# Substitutions in a minibinder against Mediator subunit 31

The target was Mediator of RNA polymerase II transcription subunit 31.

Target sequence: MAALTNPDGKTRFEIELEFVQCLANPFYLNYLAQGKYLQDDAFLQYLEYLDYWRQPEYVKFLSYPSFTLNALDLLRQPKFRQDIMVADTANRIMDDMLISMQSPKEI

Starting binder sequence: MSKREFVYDLMSETYRGMERPNEKRGGTEEELKEAFSQEKDFFLYAQGPENAEEFEKLFDEFMNSV

Predicted structure:
């Protein structure tokens, strides 16, 4: 069963899972903003494509589904893309996440 | 899950998620590590001062492992 040869070593599923999960990290979102990724229309279209992780058959694979999906929602907003350029914005999001981890969020 | 475990897990996932975008832009491994290292201060802040020494050690161990 697992004898398949894969030229790139990872499936498209695995590649996209690794990327979408890092969006839960507000410090990475700040990095993307600083690097002008959030001004790149092709990159923004890719983020829209990644919204499929919201579907039940995909969301179960996310380590932090609420944080990840919330990040996708925020990144669709032009004001958030501007606000996340400021480190304080990223720090505030991280503080909120840490509070949520101490009192688990209801779904 | 503890605050410390969560932050480390998020750090590890972030590095893995940065690999493919870095490769697509033609970035070197050194450029990937430099970009990732910029997040160290944010993660140290999130750990709080009482955990900073332990986190620095874990961060260094992670960077040596990749």
């Amino acid at each position: 069963m697992a004898a398949l040869t894969n030229p790139d070593g990872k499936t498209r599923f695995e590649i996209e899972l690794e990327f979408v999960q890092c969006l839960a990290n507000p410090f990475y979102l700040n990095y993307l903003a600083q690097g002008k990724y959030l001004q790149d229309d092709a990159f923004l279209q890719y983020l829209e494509y990644l919204d499929y992780w919201r579907q039940p058959e995909y969301v179960k694979f996310l380590s932090y589904p609420s944080f990840t999906l919330n990040a996708l929602d925020l990144l669709r907003q032009p004001k958030f893309r501007q606000d996340i350029m400021v480190a304080d914005t990223a720090n505030r999001i991280m503080d909120d996440m840490l509070i949520s981890m101490q009192s688990p969020k209801e779904i | 899950m503890s605050k410390r475990e969560f932050v480390y897990d998020l750090m590890s996932e972030t590095y893995r998620g940065m690999e493919r975008p870095n490769e697509k832009r033609g970035g070197t491994e050194e450029e990937l590590k430099e970009a990732f290292s910029q997040e160290k201060d944010f993660f140290l802040y999130a750990q709080g001062p009482e955990n900073a020494e332990e986190f620095e050690k874990l961060f260094d161990e992670f960077m040596n492992s990749v």

All structures and outcomes described here were computed predictions, not measurements.

## L10->Y + A35->I

In the starting binder, the first parent, L10 lay against target A24 and N25, and A35 against target Y31. The candidate was flagged as probably binding far more loosely. No reliable complex emerged; either larger side chain may have crowded the interface.

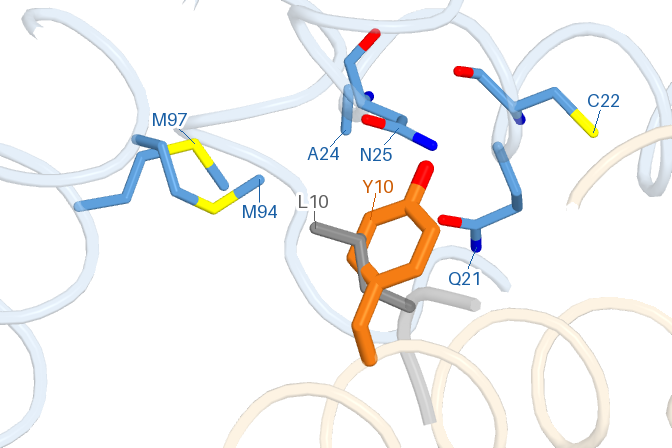
L10->Y near target A24 and N25, with the old side chain gray, the new one orange and target residues blue. Dashes in these pictures mark polar contacts in a single prediction; the text goes by what most predictions agree on, which may be fewer bonds.

## F42->Y

Binder F42, on helix 2, contacted target F27, A87 and N91. With tyrosine there, the binder was predicted to underperform the parent. Its placement was uncertain, leaving the cost of the hydroxyl in this parent unexplained.

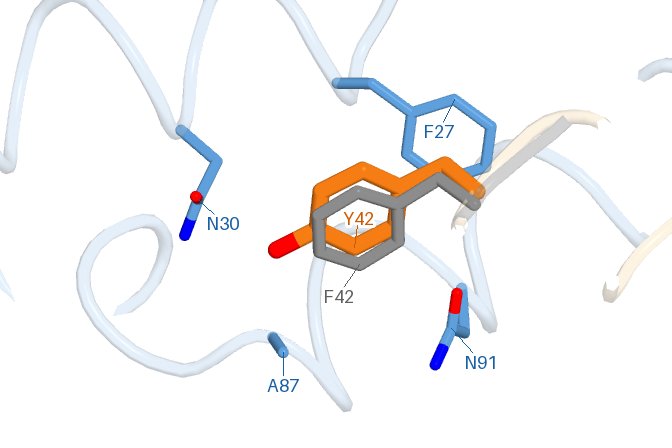
F42->Y, overlaid on the parent's pose, near target F27, A87 and N91.

## P21->D

Binder P21 rested on target F19. Of the parent and the aspartate candidate, the parent was by far the better predicted binder. No dependable pose was found, but a charge plausibly suited this aromatic neighbourhood poorly.

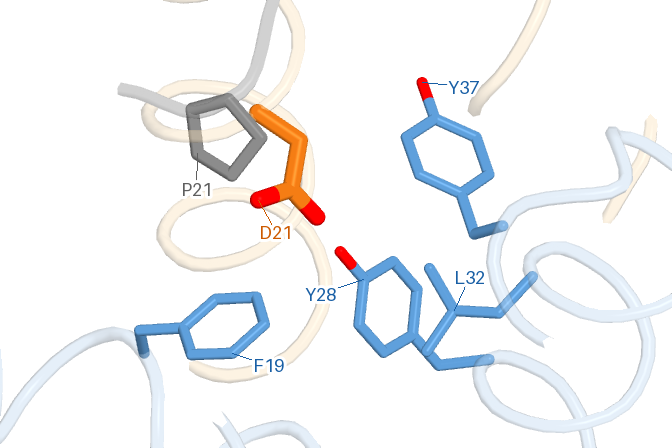
P21->D, overlaid on the parent's pose, near target F19, Y28 and Y37.

## E13->A + F42->K

Binder E13 hydrogen-bonded to target S63, while binder F42 met target F27, A87 and N91. The computed effect on affinity was detrimental. The complex was poorly defined, and losing either the hydrogen bond or the aromatic ring could have been responsible.

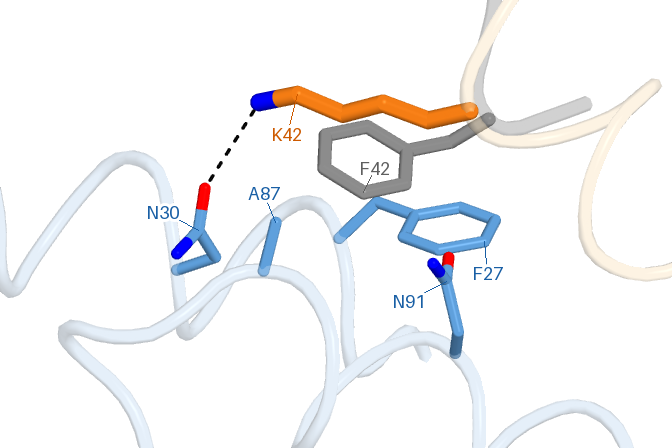
F42->K beside target F27, A87 and N91.

## E39->R

Binder E39 hydrogen-bonded to target N25 and leaned on target F27. Arginine was flagged as probably loosening binding. The candidate could not be placed reliably; a long cation was presumably a poor replacement for a hydrogen-bond acceptor.

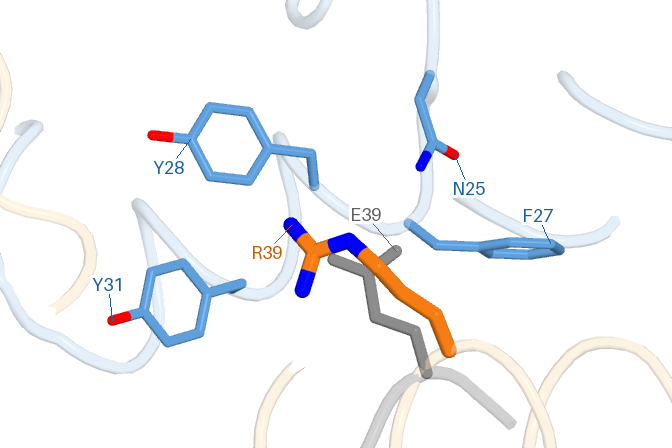
E39->R, overlaid on the parent's pose, near target N25 and F27.

## F42->N + Y45->K

Both binder rings touched target N91, and F42 also reached target F27 and A87. With both replaced, the binder was expected to underperform the parent. Lost aromatic packing was a likely cause, although no trustworthy model showed it.

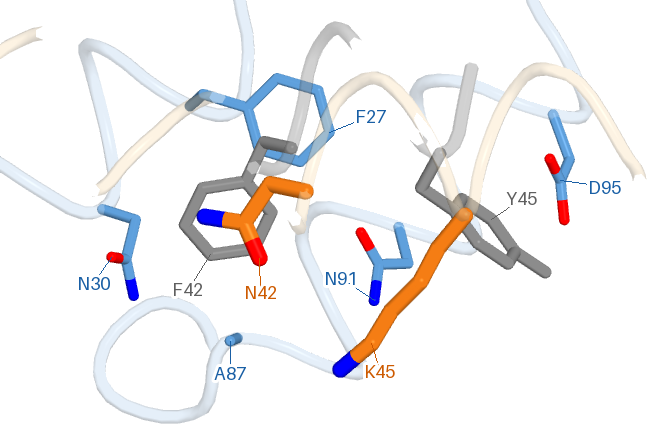
F42->N + Y45->K near target F27, N91 and D95.

## E39->K

Lysine replaced binder E39, the partner of target N25 and F27. Of the two designs, the parent was the better predicted binder. The pose was again unresolved, and the echo of arginine suggested that a long, positive side chain was unwelcome here.

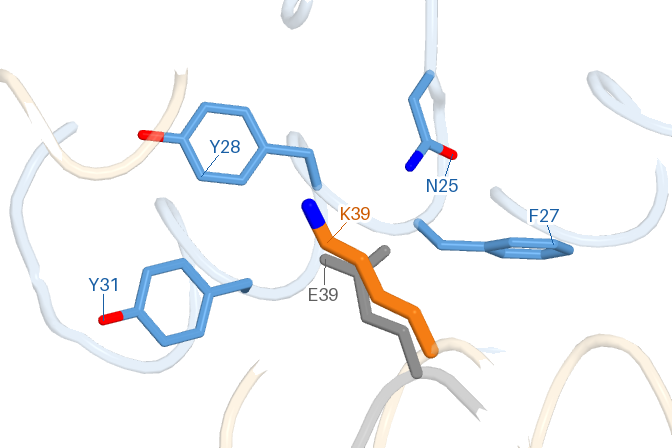
E39->K, overlaid on the parent's pose, near target N25 and F27.

## F6->W + R25->Q

Binder F6 sat among target Y64, F67, M97, L98 and M101, and binder R25 lay against target Y37 and hydrogen-bonded to it. The predicted effect on affinity was detrimental. Without a credible complex, possible crowding by tryptophan could not be separated from loss of the arginine.

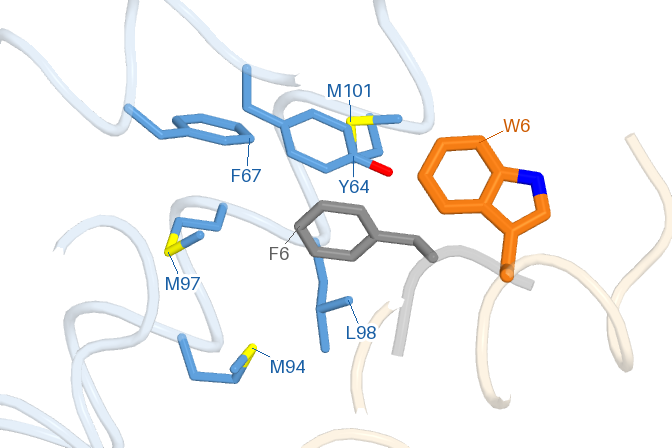
F6->W, overlaid on the parent's pose, among target Y64, F67 and M97.

## F6->W

Tryptophan alone now replaced binder F6 in the hydrophobic pocket around target F67 and M97. The candidate was flagged as a probably looser binder. Its geometry remained uncertain, but this substitution was harmful by itself, perhaps because the indole was too large.

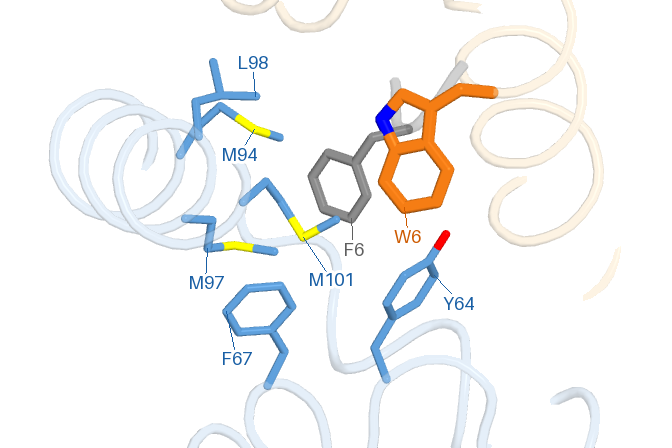
F6->W, overlaid on the parent's pose, among target F67, L98 and M101.

## A46->Y

Binder A46 touched target M94. As long as it carried tyrosine there, the binder was predicted to underperform the parent. No clear binding mode emerged; a ring may not have fitted where a methyl group had.

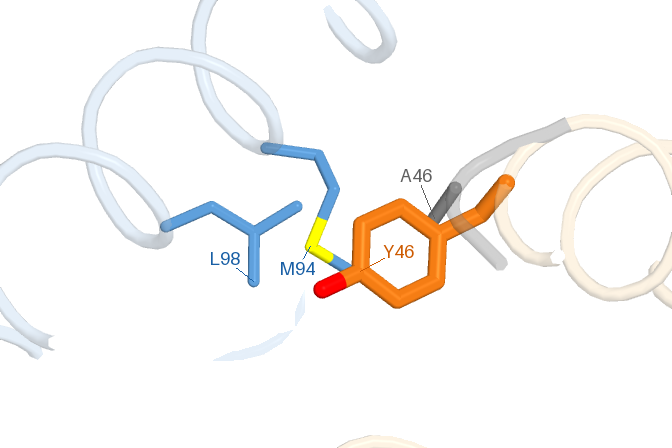
A46->Y beside target M94 and L98.

## E39->P

Proline replaced binder E39, which contacted target N25 and F27. Of the pair, the parent was expected to bind better. The model was inconclusive, but proline could not reproduce the side-chain hydrogen bond and may have distorted helix 2.

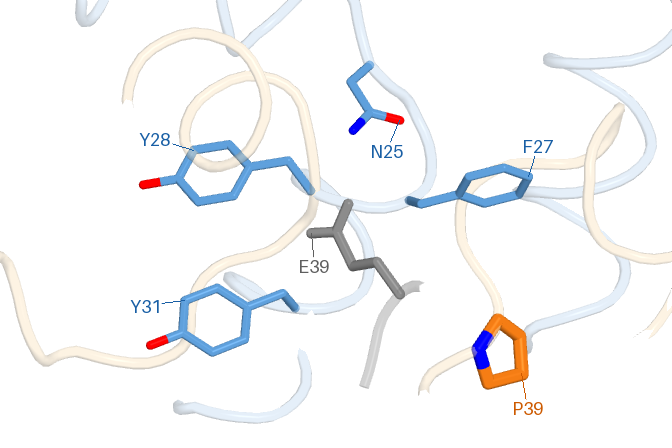
E39->P, overlaid on the parent's pose, near target N25 and F27.

## E13->Q + P21->L

In the still unchanged parent, binder E13 hydrogen-bonded to target S63 and binder P21 touched target F19. The predicted effect on affinity was strongly beneficial, and the candidate became the parent.

Binder Q13 only grazed target Q21, C22 and Y64, whereas L21 settled against target Y28 and Y37. Binder L10 exchanged target A24 for Y64 and M94, and the backbone of binder G17 gained a hydrogen bond to target Y28. Leucine may have regularised helix 1 while offering the tyrosines a nonpolar surface, and glutamine removed a charge, but neither substitution was tested alone.

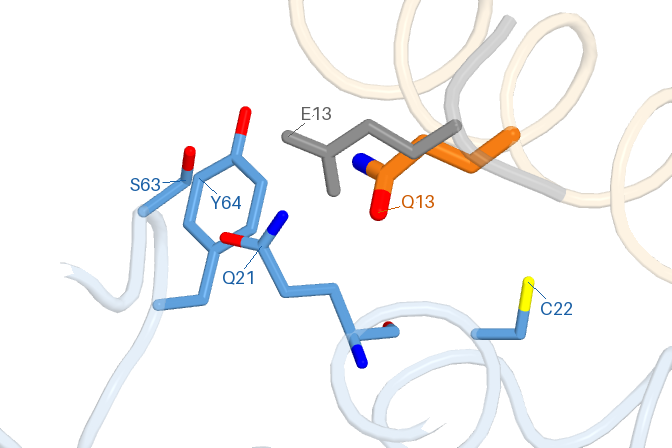
E13->Q near target Q21, C22, S63 and Y64.

## Q13->I + R16->G

Binder Q13 lightly touched target Q21, C22 and Y64, and binder R16 brushed target E18. The candidate was flagged as probably looser than the new parent.

Binder I13 pressed against target Q21 and C22, while G16 made no lasting contact. Target Y64 gained packing from binder D9 but lost it from L10, and binder F42 left target N91. Glycine may have weakened the helix, or isoleucine may have shifted it.

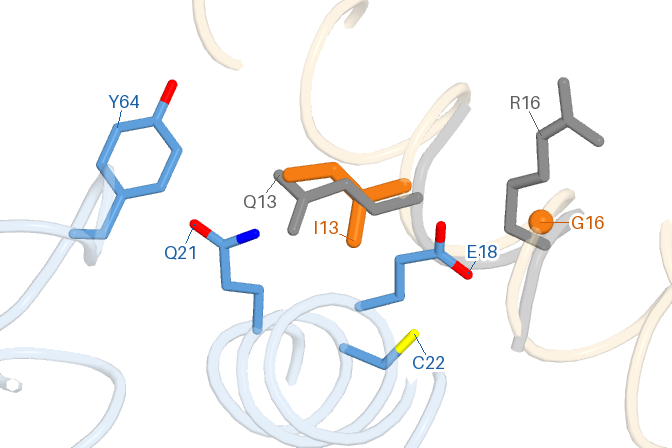
Q13->I + R16->G near target E18, Q21 and C22.

## F6->L

Binder F6 occupied the pocket of target Y64, F67, M97, L98 and M101. With leucine there, the binder was expected to underperform the parent. Leucine kept all these partners except F67, and binder A46 lost target M94. The smaller side chain apparently filled the pocket less completely.

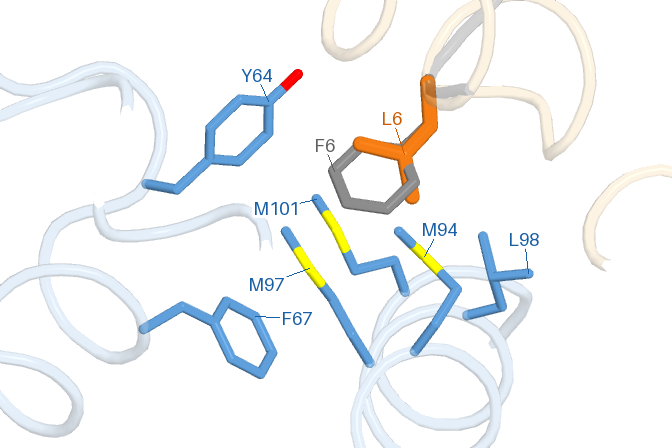
F6->L among target Y64, F67, M97 and L98.

## F6->E

Glutamate replaced binder F6 in the same pocket. Of the two, the parent was much the better predicted binder. No convincing complex formed, probably because burying a carboxylate among nonpolar side chains is costly.

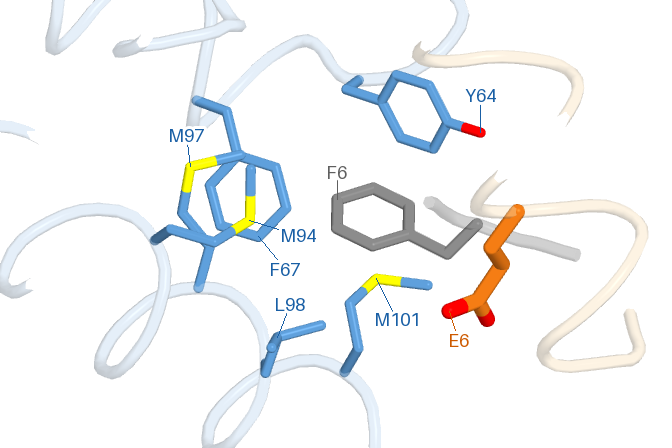
F6->E, overlaid on the parent's pose, among target Y64, F67 and M97.

## M18->A + E39->N

Binder M18 lay against target Y28 and Y31, while E39 now only skimmed target F27 and Y31. The computed effect on affinity was strongly detrimental. The pose was indeterminate. Losing the methionine's cover of the tyrosines was a plausible cause, although asparagine could also have contributed.

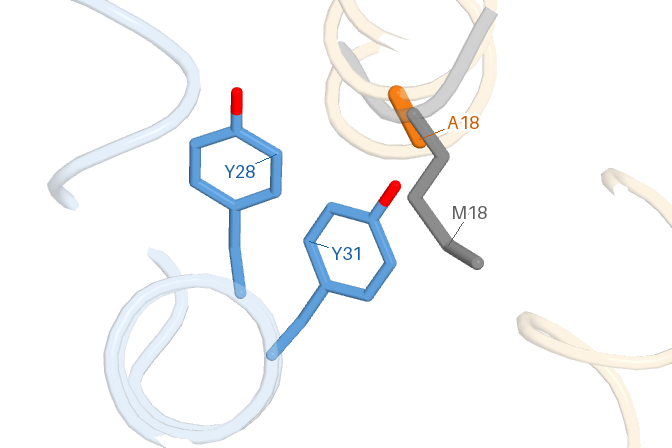
M18->A beside target Y28 and Y31.

## E39->Q + A46->N

Binder E39 had marginal contact with target F27 and Y31, and A46 rested on target F27 and M94. The candidate's predicted binding was flagged as about the same as that of the parent, which was retained.

Binder Q39 lay against target F27 and hydrogen-bonded to its backbone, and N46 met target N91. Binder D9 and F43 gained packing with target Y64 and M94, respectively. However, hydrogen bonds from binder G17 to target Y28 and binder Y45 to target D95 disappeared, so gains and losses may have cancelled.

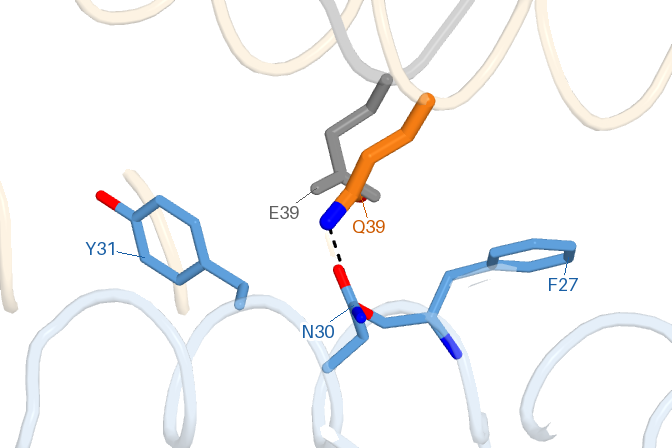
E39->Q near target F27, N30 and Y31.

## F42->Y with Q13 and L21 present

In this parent, binder F42 contacted target F27, N30, A87 and N91. With tyrosine included, the binder was predicted to outbind the parent by a wide margin, and the substitution was kept.

Binder Y42 retained target F27 and A87 and made a backbone hydrogen bond to target N91. The backbone of binder L10 bonded to target N25, and binder R20 and A35 gained packing with target E18 and Y31, respectively. Binder G17 lost its bond to target Y28, and binder Y45 lost target N91 and D95. Since the same substitution had hurt the starting design, its benefit probably depended on how E13->Q + P21->L had seated the binder. The contacts revealed no specific role for the hydroxyl.

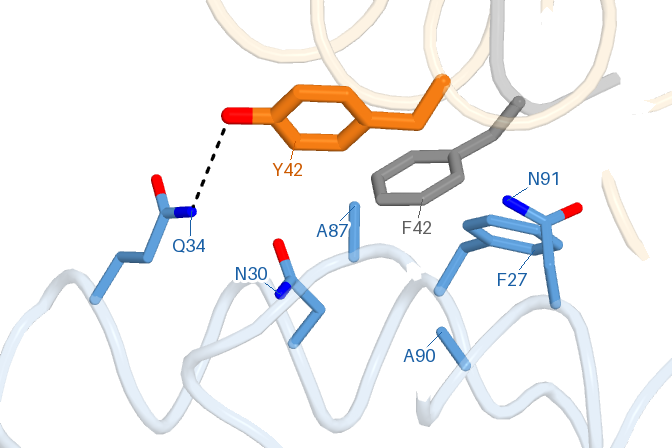
F42->Y near target F27, N30, A87 and N91.

## What the target wants from a binder

The best design carried E13->Q + P21->L + F42->Y and was predicted to bind far better than the starting design.

Final sequence: MSKREFVYDLMSQTYRGMERLNEKRGGTEEELKEAFSQEKDYFLYAQGPENAEEFEKLFDEFMNSV

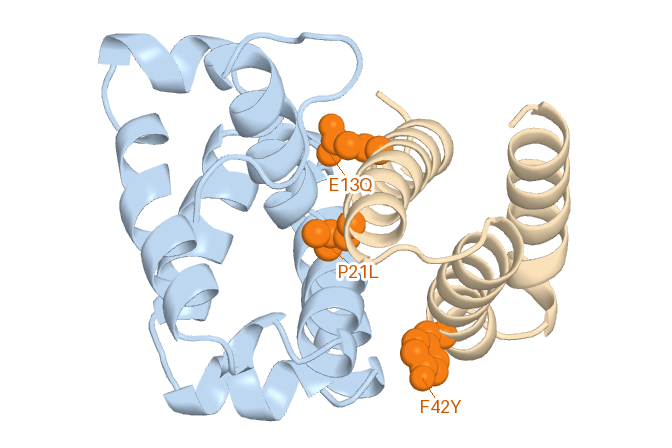
The final complex, with the target pale blue, the binder pale orange and the substituted side chains as orange spheres.

The predictions favoured nonpolar side chains of well-matched size on both helices. Binder position 6 did best with phenylalanine in the pocket around target F67 and M97; tryptophan, leucine and especially glutamate fared worse. Binder M18 and L21 covered target Y28, Y31 and Y37, and a neutral glutamine served at position 13, although all three preferences rested on paired substitutions. Position 42 favoured an aromatic ring against target F27 and A87, with tyrosine preferred only once Q13 and L21 were present. Hydrogen bonds from binder D9 to target Y64, and from binder T14 and the L10 backbone to target N25, accompanied this packing.

In the starting binder, the predictions disfavoured aspartate at position 21, arginine, lysine or proline at 39, tyrosine at 46, and joint enlargement of 10 and 35. As F42->Y showed, however, a substitution disfavoured in one parent can merit retesting in another.